Mutating a nanobody against a bacterial proteasome subunit

The target is a bacterial proteasome subunit: MTFCVGIRVEEGVVALADTQIVLGSERISKQKLAALDYADDSLFAMTSGLRSVRDKSLTYLGEQLQDQSEPIDRMYKIVNMFGDQLRRVREEDGAALAEAGLRFNTNAIIGGGLHADPSPQLFYVYPQGNWIECAPDSPYFIIGRTTY

The starting nanobody, numbered sequentially along its chain, is: QVQLQESGGGLVQAGGSLRLSCAASGHKYPLSLMGWFRQAPGKEREFVGAISRIDGSTSYADSVKDRFTISRDNAKNTVYLEMNNLKPEDTAVYYCAAAWYSWPDRSDPDDYAYWGQGTQVTVSS

This is the structural model for those sequences.
């Protein structure tokens, strides 16, 4: 069973992930939590699904953040950029994955805080790249699969 | 765009020391994870060690633990590998590697997006 959870608390965001390998024609990373130091702020991303989609989408995101003339000042803008990269990976690889019998079903939890954006934030990103932000009365997201 | 340049390799006697440097350039913001791998002739590339910018923590392969030390100069965007008590089996091409993201398990080369061209370290017996 694969399990990742992000929890927004008063002082910040807590992330928990286990290591997984998903069997098939595509290898899944042994670890799901990526930590990023961006302009002296700390962010994290956790993903489910195929490692190839994780690797390309996160690599593209890192490159896009470097291409900005100034540091991004709002978390939702970073999440939008990730969604753009996820859609880019789907366009590039989706047909080949479908031919191999694999579904493009990556979900992500992105969280952290920027010093320019005063509250810690937690986002859930759907495979299509759209997202929701956690609500105060539901300050957590979970991703994973159940084996049945 | 991101470029990694290793330096400091060379020939050294067994029991001796070397310091490798890896300078990163072509990026606006610091890379979250930088590390070292090595490859001896006819062998697979193996993890040596890595340092995270997130919390400053280091990780080492068991074979080099207590002999090698990784440090980082954030102002120069440079990572160092201090190698002490060198052995003939440390002979290899040493590669600097980097990633935007710091991962809990730092030993998988597939998690590193950028690589240097390598510097030769030869330890004579």
């Amino acid at each position: 069973m694969t399990f990742c959870v992000g929890i927004r608390v008063e002082e910040g965001v807590v992330a928990l992930a286990d290591t997984q390998i998903v069997l098939g024609s595509e290898r899944i990373s042994k670890q799901k939590l990526a930590a990023l130091d961006y302009a002296d702020d700390s962010l994290f991303a956790m993903t489910s699904g195929l490692r190839s989609v994780r690797d390309k989408s996160l690599t593209y995101l890192g490159e896009q953040l470097q291409d900005q003339s100034e540091p991004i000042d709002r978390m939702y803008k970073i999440v939008n950029m990730f969604g753009d990269q996820l859609r880019r990976v789907r366009e590039e690889d989706g047909a080949a994955l479908a031919e191999a019998g694999l579904r493009f079903n990556t979900n992500a939890i992105i969280g952290g805080g920027l010093h320019a954006d005063p509250s810690p934030q937690l986002f859930y990103v759907y495979p299509q790249g759209n997202w929701i932000e956690c609500a105060p009365d539901s300050p957590y997201f979970i991703i994973g699969r159940t084996t049945y | 765009q991101v470029q990694l340049q290793e330096s400091g390799g060379g020939l050294v006697q067994a029991g001796g020391s070397l310091r490798l440097s890896c300078a990163a350039s072509g990026h606006k913001y610091p890379l979250s994870l930088m590390g070292w791998f090595r490859q001896a002739p006819g062998k697979e590339r193996e993890f040596v060690g890595a340092i995270s910018r997130i919390d400053g923590s280091t990780s080492y392969a068991d074979s080099v633990k207590d002999r090698f030390t990784i440090s980082r100069d954030n102002a120069k965007n440079t990572v160092y590998l201090e190698m002490n008590n060198l052995k003939p089996e440390d002979t290899a091409v040493y590669y600097c590697a980097a990633a935007w993201y710091s991962w809990p398990d730092r030993s998988d080369p597939d998690d590193y997006a950028y690589w240097g061209q390598g510097t030769q370290v030869t330890v004579s017996s």

All structures, and all judgments of whether a mutation raises, lowers or preserves binding, are computed rather than measured.

The first step is Y29D, which the model says greatly weakens the interface relative to the parent sequence, meaning the best design so far. In CDR1, Y29 rests against the target's Y38, A39, Q66 and P71, and its backbone hydrogen-bonds to Q66. The variant has no reliable docked structure. A short, charged aspartate is probably a poor substitute for a ring on this largely nonpolar patch.

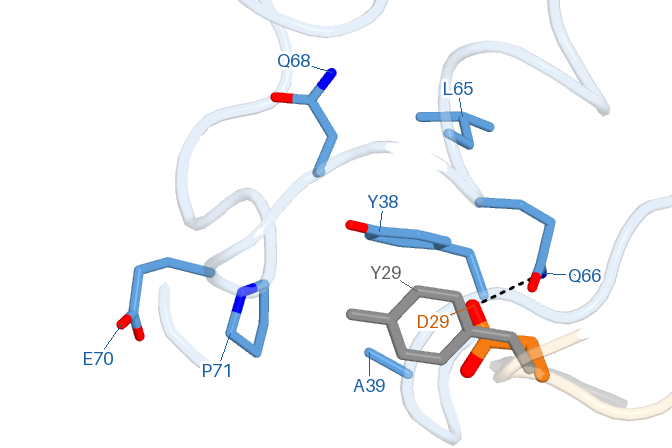
Y29D near target Y38, A39, Q66 and P71, with the old side chain gray, the new one orange and target residues blue. The close-ups each come from a single predicted structure, whose polar contacts are dashed; the text counts only contacts that most of the models share.

Next, the model suggests that K28S hinders recognition of the target. The binder's K28 hydrogen-bonds through its backbone to target Q66 and through its side chain to the backbone of Q68. Serine may be too short to reach Q68, although the variant cannot be placed with enough certainty to tell.

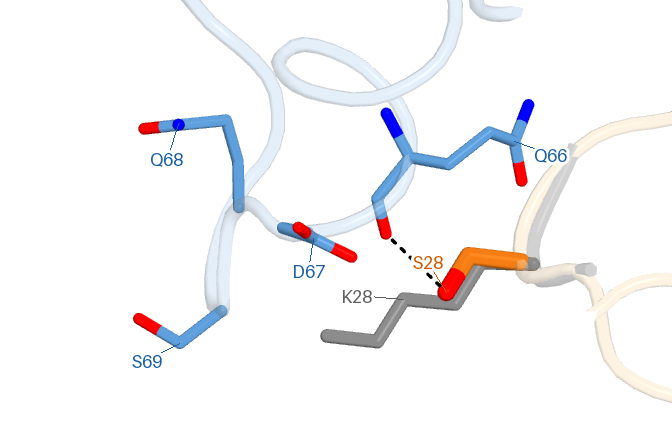
K28S near target Q66, Q68 and S69.

What S102T/P104D does to predicted binding is essentially nothing. In CDR3, threonine keeps the backbone-to-backbone hydrogen bond with target A35, which needs no particular side chain. Aspartate only grazes target Q31, K32 and L33, where proline lay against Q31. Small gains and losses elsewhere appear to cancel, and the parent stays.

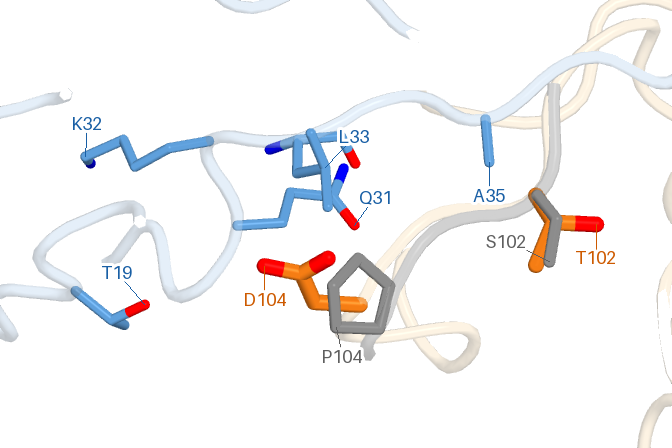
S102T/P104D near target Q31, K32, L33 and A35.

W103I likewise leaves predicted affinity about where it was. The tryptophan covers target Q31, L33, A34, R54 and L58, whereas isoleucine reaches only Q31 and A34. Meanwhile, the binder's Y101 shifts its hydrogen bond from the backbone of target L58 to D55. The large ring seems dispensable, but the mutation is not kept.

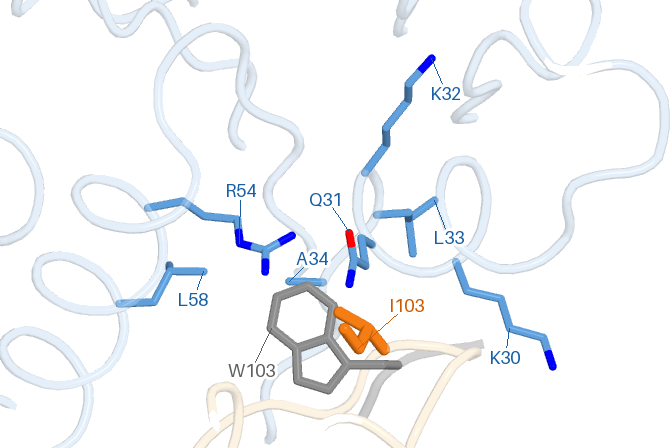
W103I near target Q31, L33, A34, R54 and L58.

Introducing I54R/W103T increases predicted affinity. In CDR2, isoleucine lay against target A35, L36 and D37. Arginine instead forms a salt bridge with D37 and hydrogen-bonds to S42 and the backbone of D41, while the binder's R53 loses its salt bridges. T103 touches only target A34, and the binder's Y101 and Y114 gain hydrogen bonds to target D55 and E63. A long, positive side chain plausibly suits the acidic loop, but neither mutation is tested alone. This variant becomes the parent.

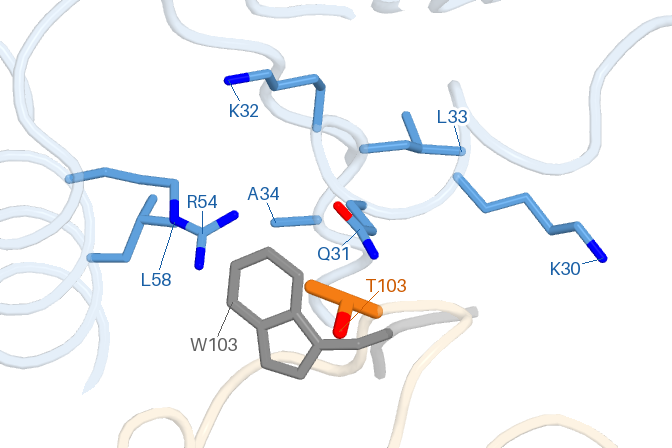
W103T near target Q31, A34, R54 and L58.

For K28Y/D105Q, the predicted interface is far worse than the parent's, and no dependable complex emerges. The binder's D105 only skims target Q31, whereas K28 bonds to Q66 and Q68. Together with K28S, this points to the loss of lysine, though D105Q may contribute.

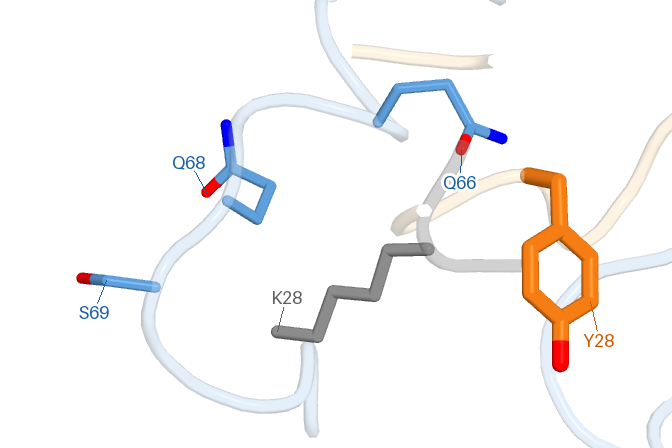
K28Y near target Q66, Q68 and S69.

The model says Y101F/S102I/P104F/D111E sharply weakens the interface, leaving the binding mode unresolved. In the parent, Y101 lies on target A34, L36 and L58 and hydrogen-bonds to D55, while D111 forms salt bridges with target R51 and R54. Phenylalanine lacks the hydroxyl, glutamate extends the charge, and the other mutations add bulk near the target strand. Any of these could be responsible.

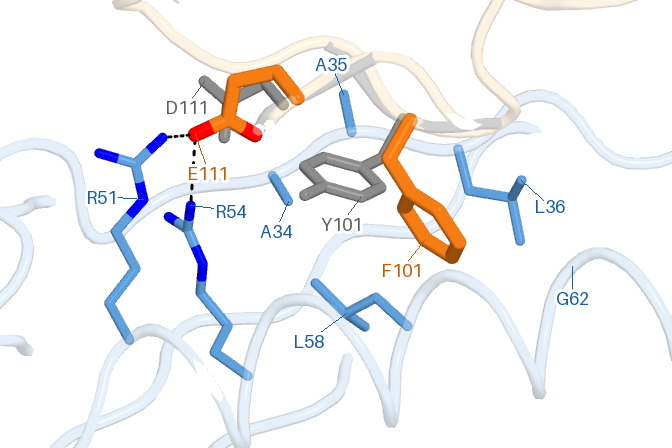
Y101F and D111E near target A34, L36, R51, R54 and L58.

The model suggests that L31F/S32T/A99S/P109K enhances recognition. Only position 32 touches the target steadily: threonine keeps serine's hydrogen bond to the backbone of D37 and also packs against that residue. The binder's R53 regains salt bridges to target D37 and D40 and bonds to the backbone of A39. The extra methyl group may help, as may changes in loop shape, but the credit cannot be divided. All four mutations carry forward.

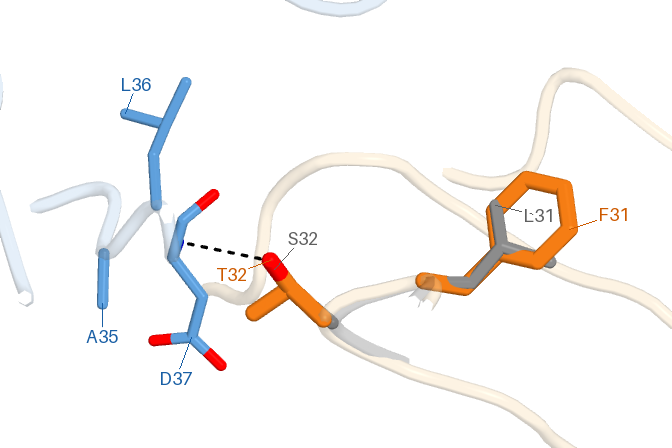
S32T and L31F near target A35, L36 and D37.

What R54K/Y101L/P104I/D108E does to predicted binding is reduce it greatly. In this parent, the binder's R54 leans on target S42, P104 on K30, and D108 pairs with R51. Both charge substitutions keep their sign but alter their reach, and leucine removes the ring and the hydroxyl that bonds to target D55. Without a trustworthy structure, the cause remains open.

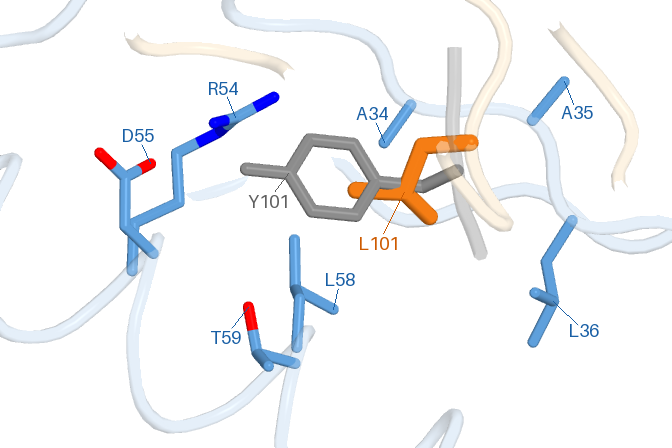
Y101L near target A34, L36, D55 and L58.

T32Y leaves predicted affinity much lower than before, with no convincing placement on the target. Threonine sits close against target D37 and bonds to its backbone. Since serine also serves here, the likely explanation is that the site has room only for a small side chain.

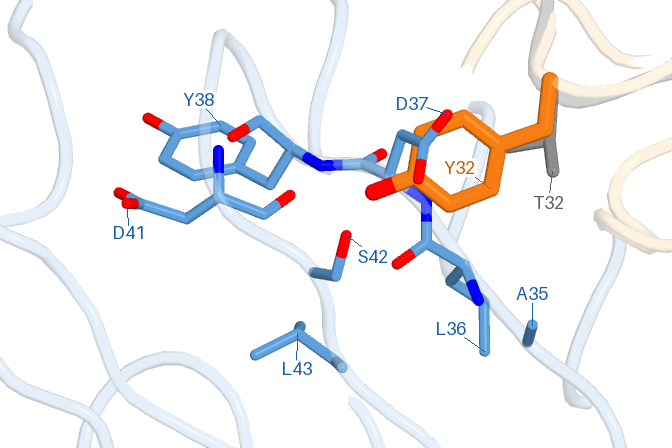
T32Y laid onto the earlier design's pose, near target L36, D37 and Y38.

Introducing R54Q leaves predicted affinity essentially unchanged. Where the binder's arginine touched target S42, glutamine lies against D37 and hydrogen-bonds to it and to the backbone of L36. A neutral hydrogen-bonding side chain thus seems adequate in this background. The parent retains arginine.

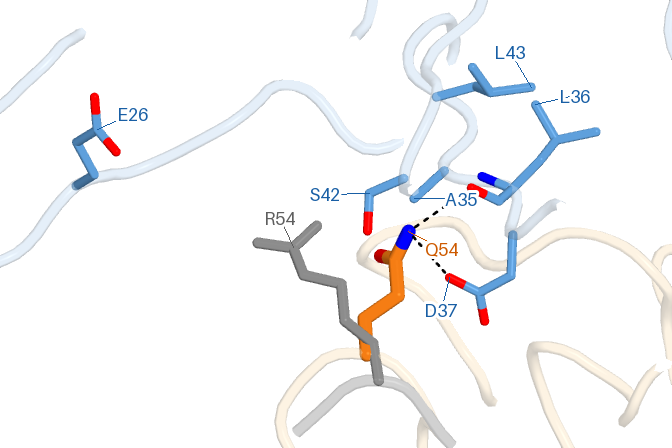
R54Q near target L36, D37 and S42.

For H27Y/Y101N, the predicted interface is far worse, and the docking is uncertain. The binder's H27 only brushes target Q66. The more probable cause is at position 101, where asparagine is polar but too small to cover target A34, L36 and L58, although H27Y cannot be excluded.

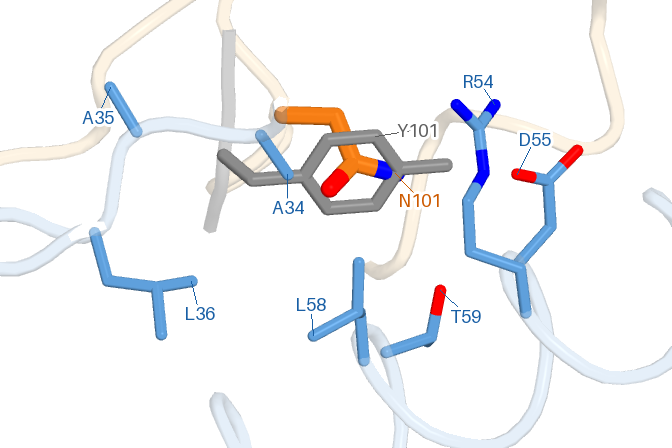
Y101N near target A34, L36, D55 and L58.

The model says R53P strengthens the interface. Proline makes no lasting target contact, giving up arginine's salt bridges to D37 and D40 and its hydrogen bond to the backbone of A39. The binder's neighboring R54 takes over, packing against D37 and D40 and bonding to that same backbone. Perhaps the two arginines competed for one acidic loop, or proline holds CDR2 in a useful shape. R53P joins the parent sequence.

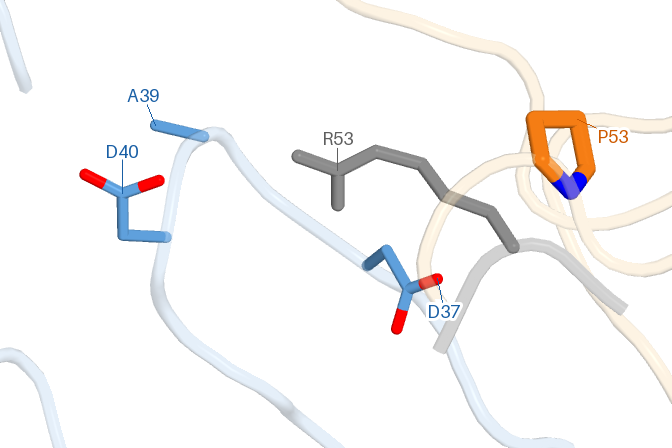
R53P near target D37, A39 and D40.

The model suggests that Y101M/D110E hinders recognition. Methionine touches target A34, D55 and L58, but loses tyrosine's contact with L36 and its hydrogen bond to D55. The binder's A113 also leaves target T59. Position 110 stays at the fringe of target R51 and D55 with either acid, so the missing tyrosine is the likelier cause.

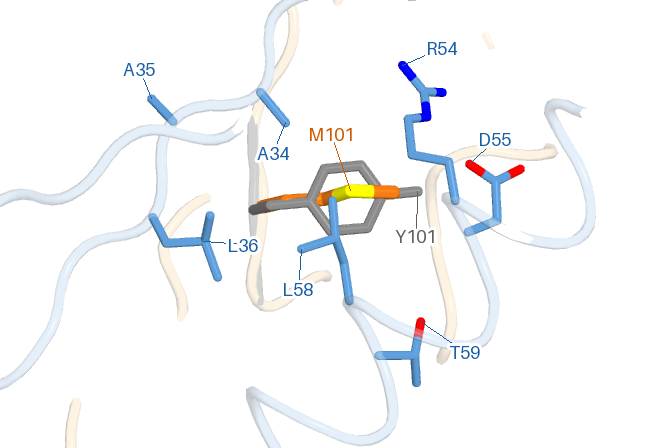
Y101M near target A34, L36, D55 and L58.

What T32S/R54I/W100Y/T103W does to predicted binding is reduce it substantially. Three of these mutations restore starting residues. S32 loses the hydrogen bond to target D37, and I54 merely touches D37, without arginine's polar network. Y100 contacts target E63 in place of T59, and the binder's D108 loses its salt bridge to R51. W103 covers more of the target than threonine does, yet evidently cannot offset the combined losses.

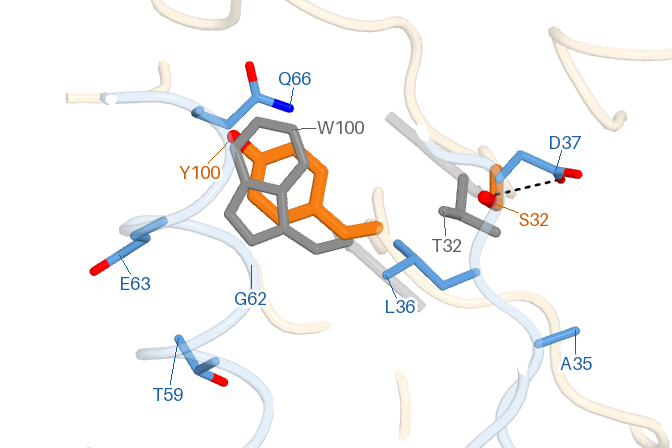
W100Y and T32S near target D37, T59, G62, E63 and Q66.

D108L/Y114N leaves predicted affinity far lower than before and yields no credible complex. Leucine cannot replace the salt bridge from D108 to target R51, and asparagine is probably too short to lie against and hydrogen-bond to target E63 as Y114 does. Either loss may matter.

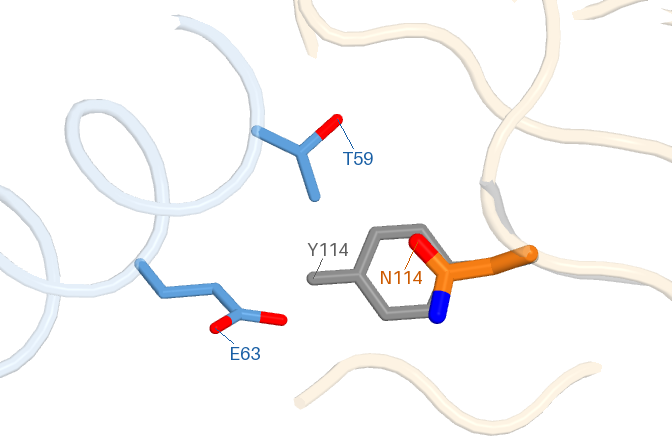
Y114N laid onto the earlier design's pose, near target T59 and E63.

The best design is therefore the parent established by R53P, carrying L31F/S32T/R53P/I54R/A99S/W103T/P109K. It is predicted to bind far better than the starting nanobody, with a confidently modelled interface.

Its sequence is: QVQLQESGGGLVQAGGSLRLSCAASGHKYPFTLMGWFRQAPGKEREFVGAISPRDGSTSYADSVKDRFTISRDNAKNTVYLEMNNLKPEDTAVYYCAASWYSTPDRSDKDDYAYWGQGTQVTVSS

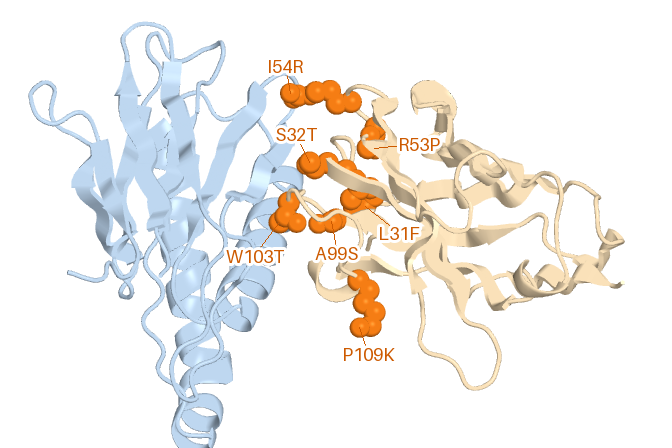
The final complex, with the target pale blue, the binder pale orange and side chains that differ from the start as orange spheres.

For this target, the predictions favor a CDR1 with lysine at 28 reaching target Q68, an aromatic ring at 29 over Y38, A39 and Q66, and a small hydroxyl side chain at 32 beside D37. In CDR2, they favor proline at 53 followed by arginine at 54, facing the target's acidic loop from D37 to S42. Glutamine at 54 did about as well before the proline was introduced.

In CDR3, they favor tyrosine at 101, which combines nonpolar packing with a hydrogen bond to target D55. Every variant that replaces it fares worse, though always alongside other mutations. The binder's backbone at 102 pairs with target A35, and 103 needs no large ring. With similar caution, the predictions favor keeping W100 and Y114 against the target helix around T59 to Q66, and aspartates at 108 and 111 opposite the target's R51 and R54. The changes to avoid are a short side chain at 28, an acid at 29, bulk at 32 and loss of the tyrosine at 101.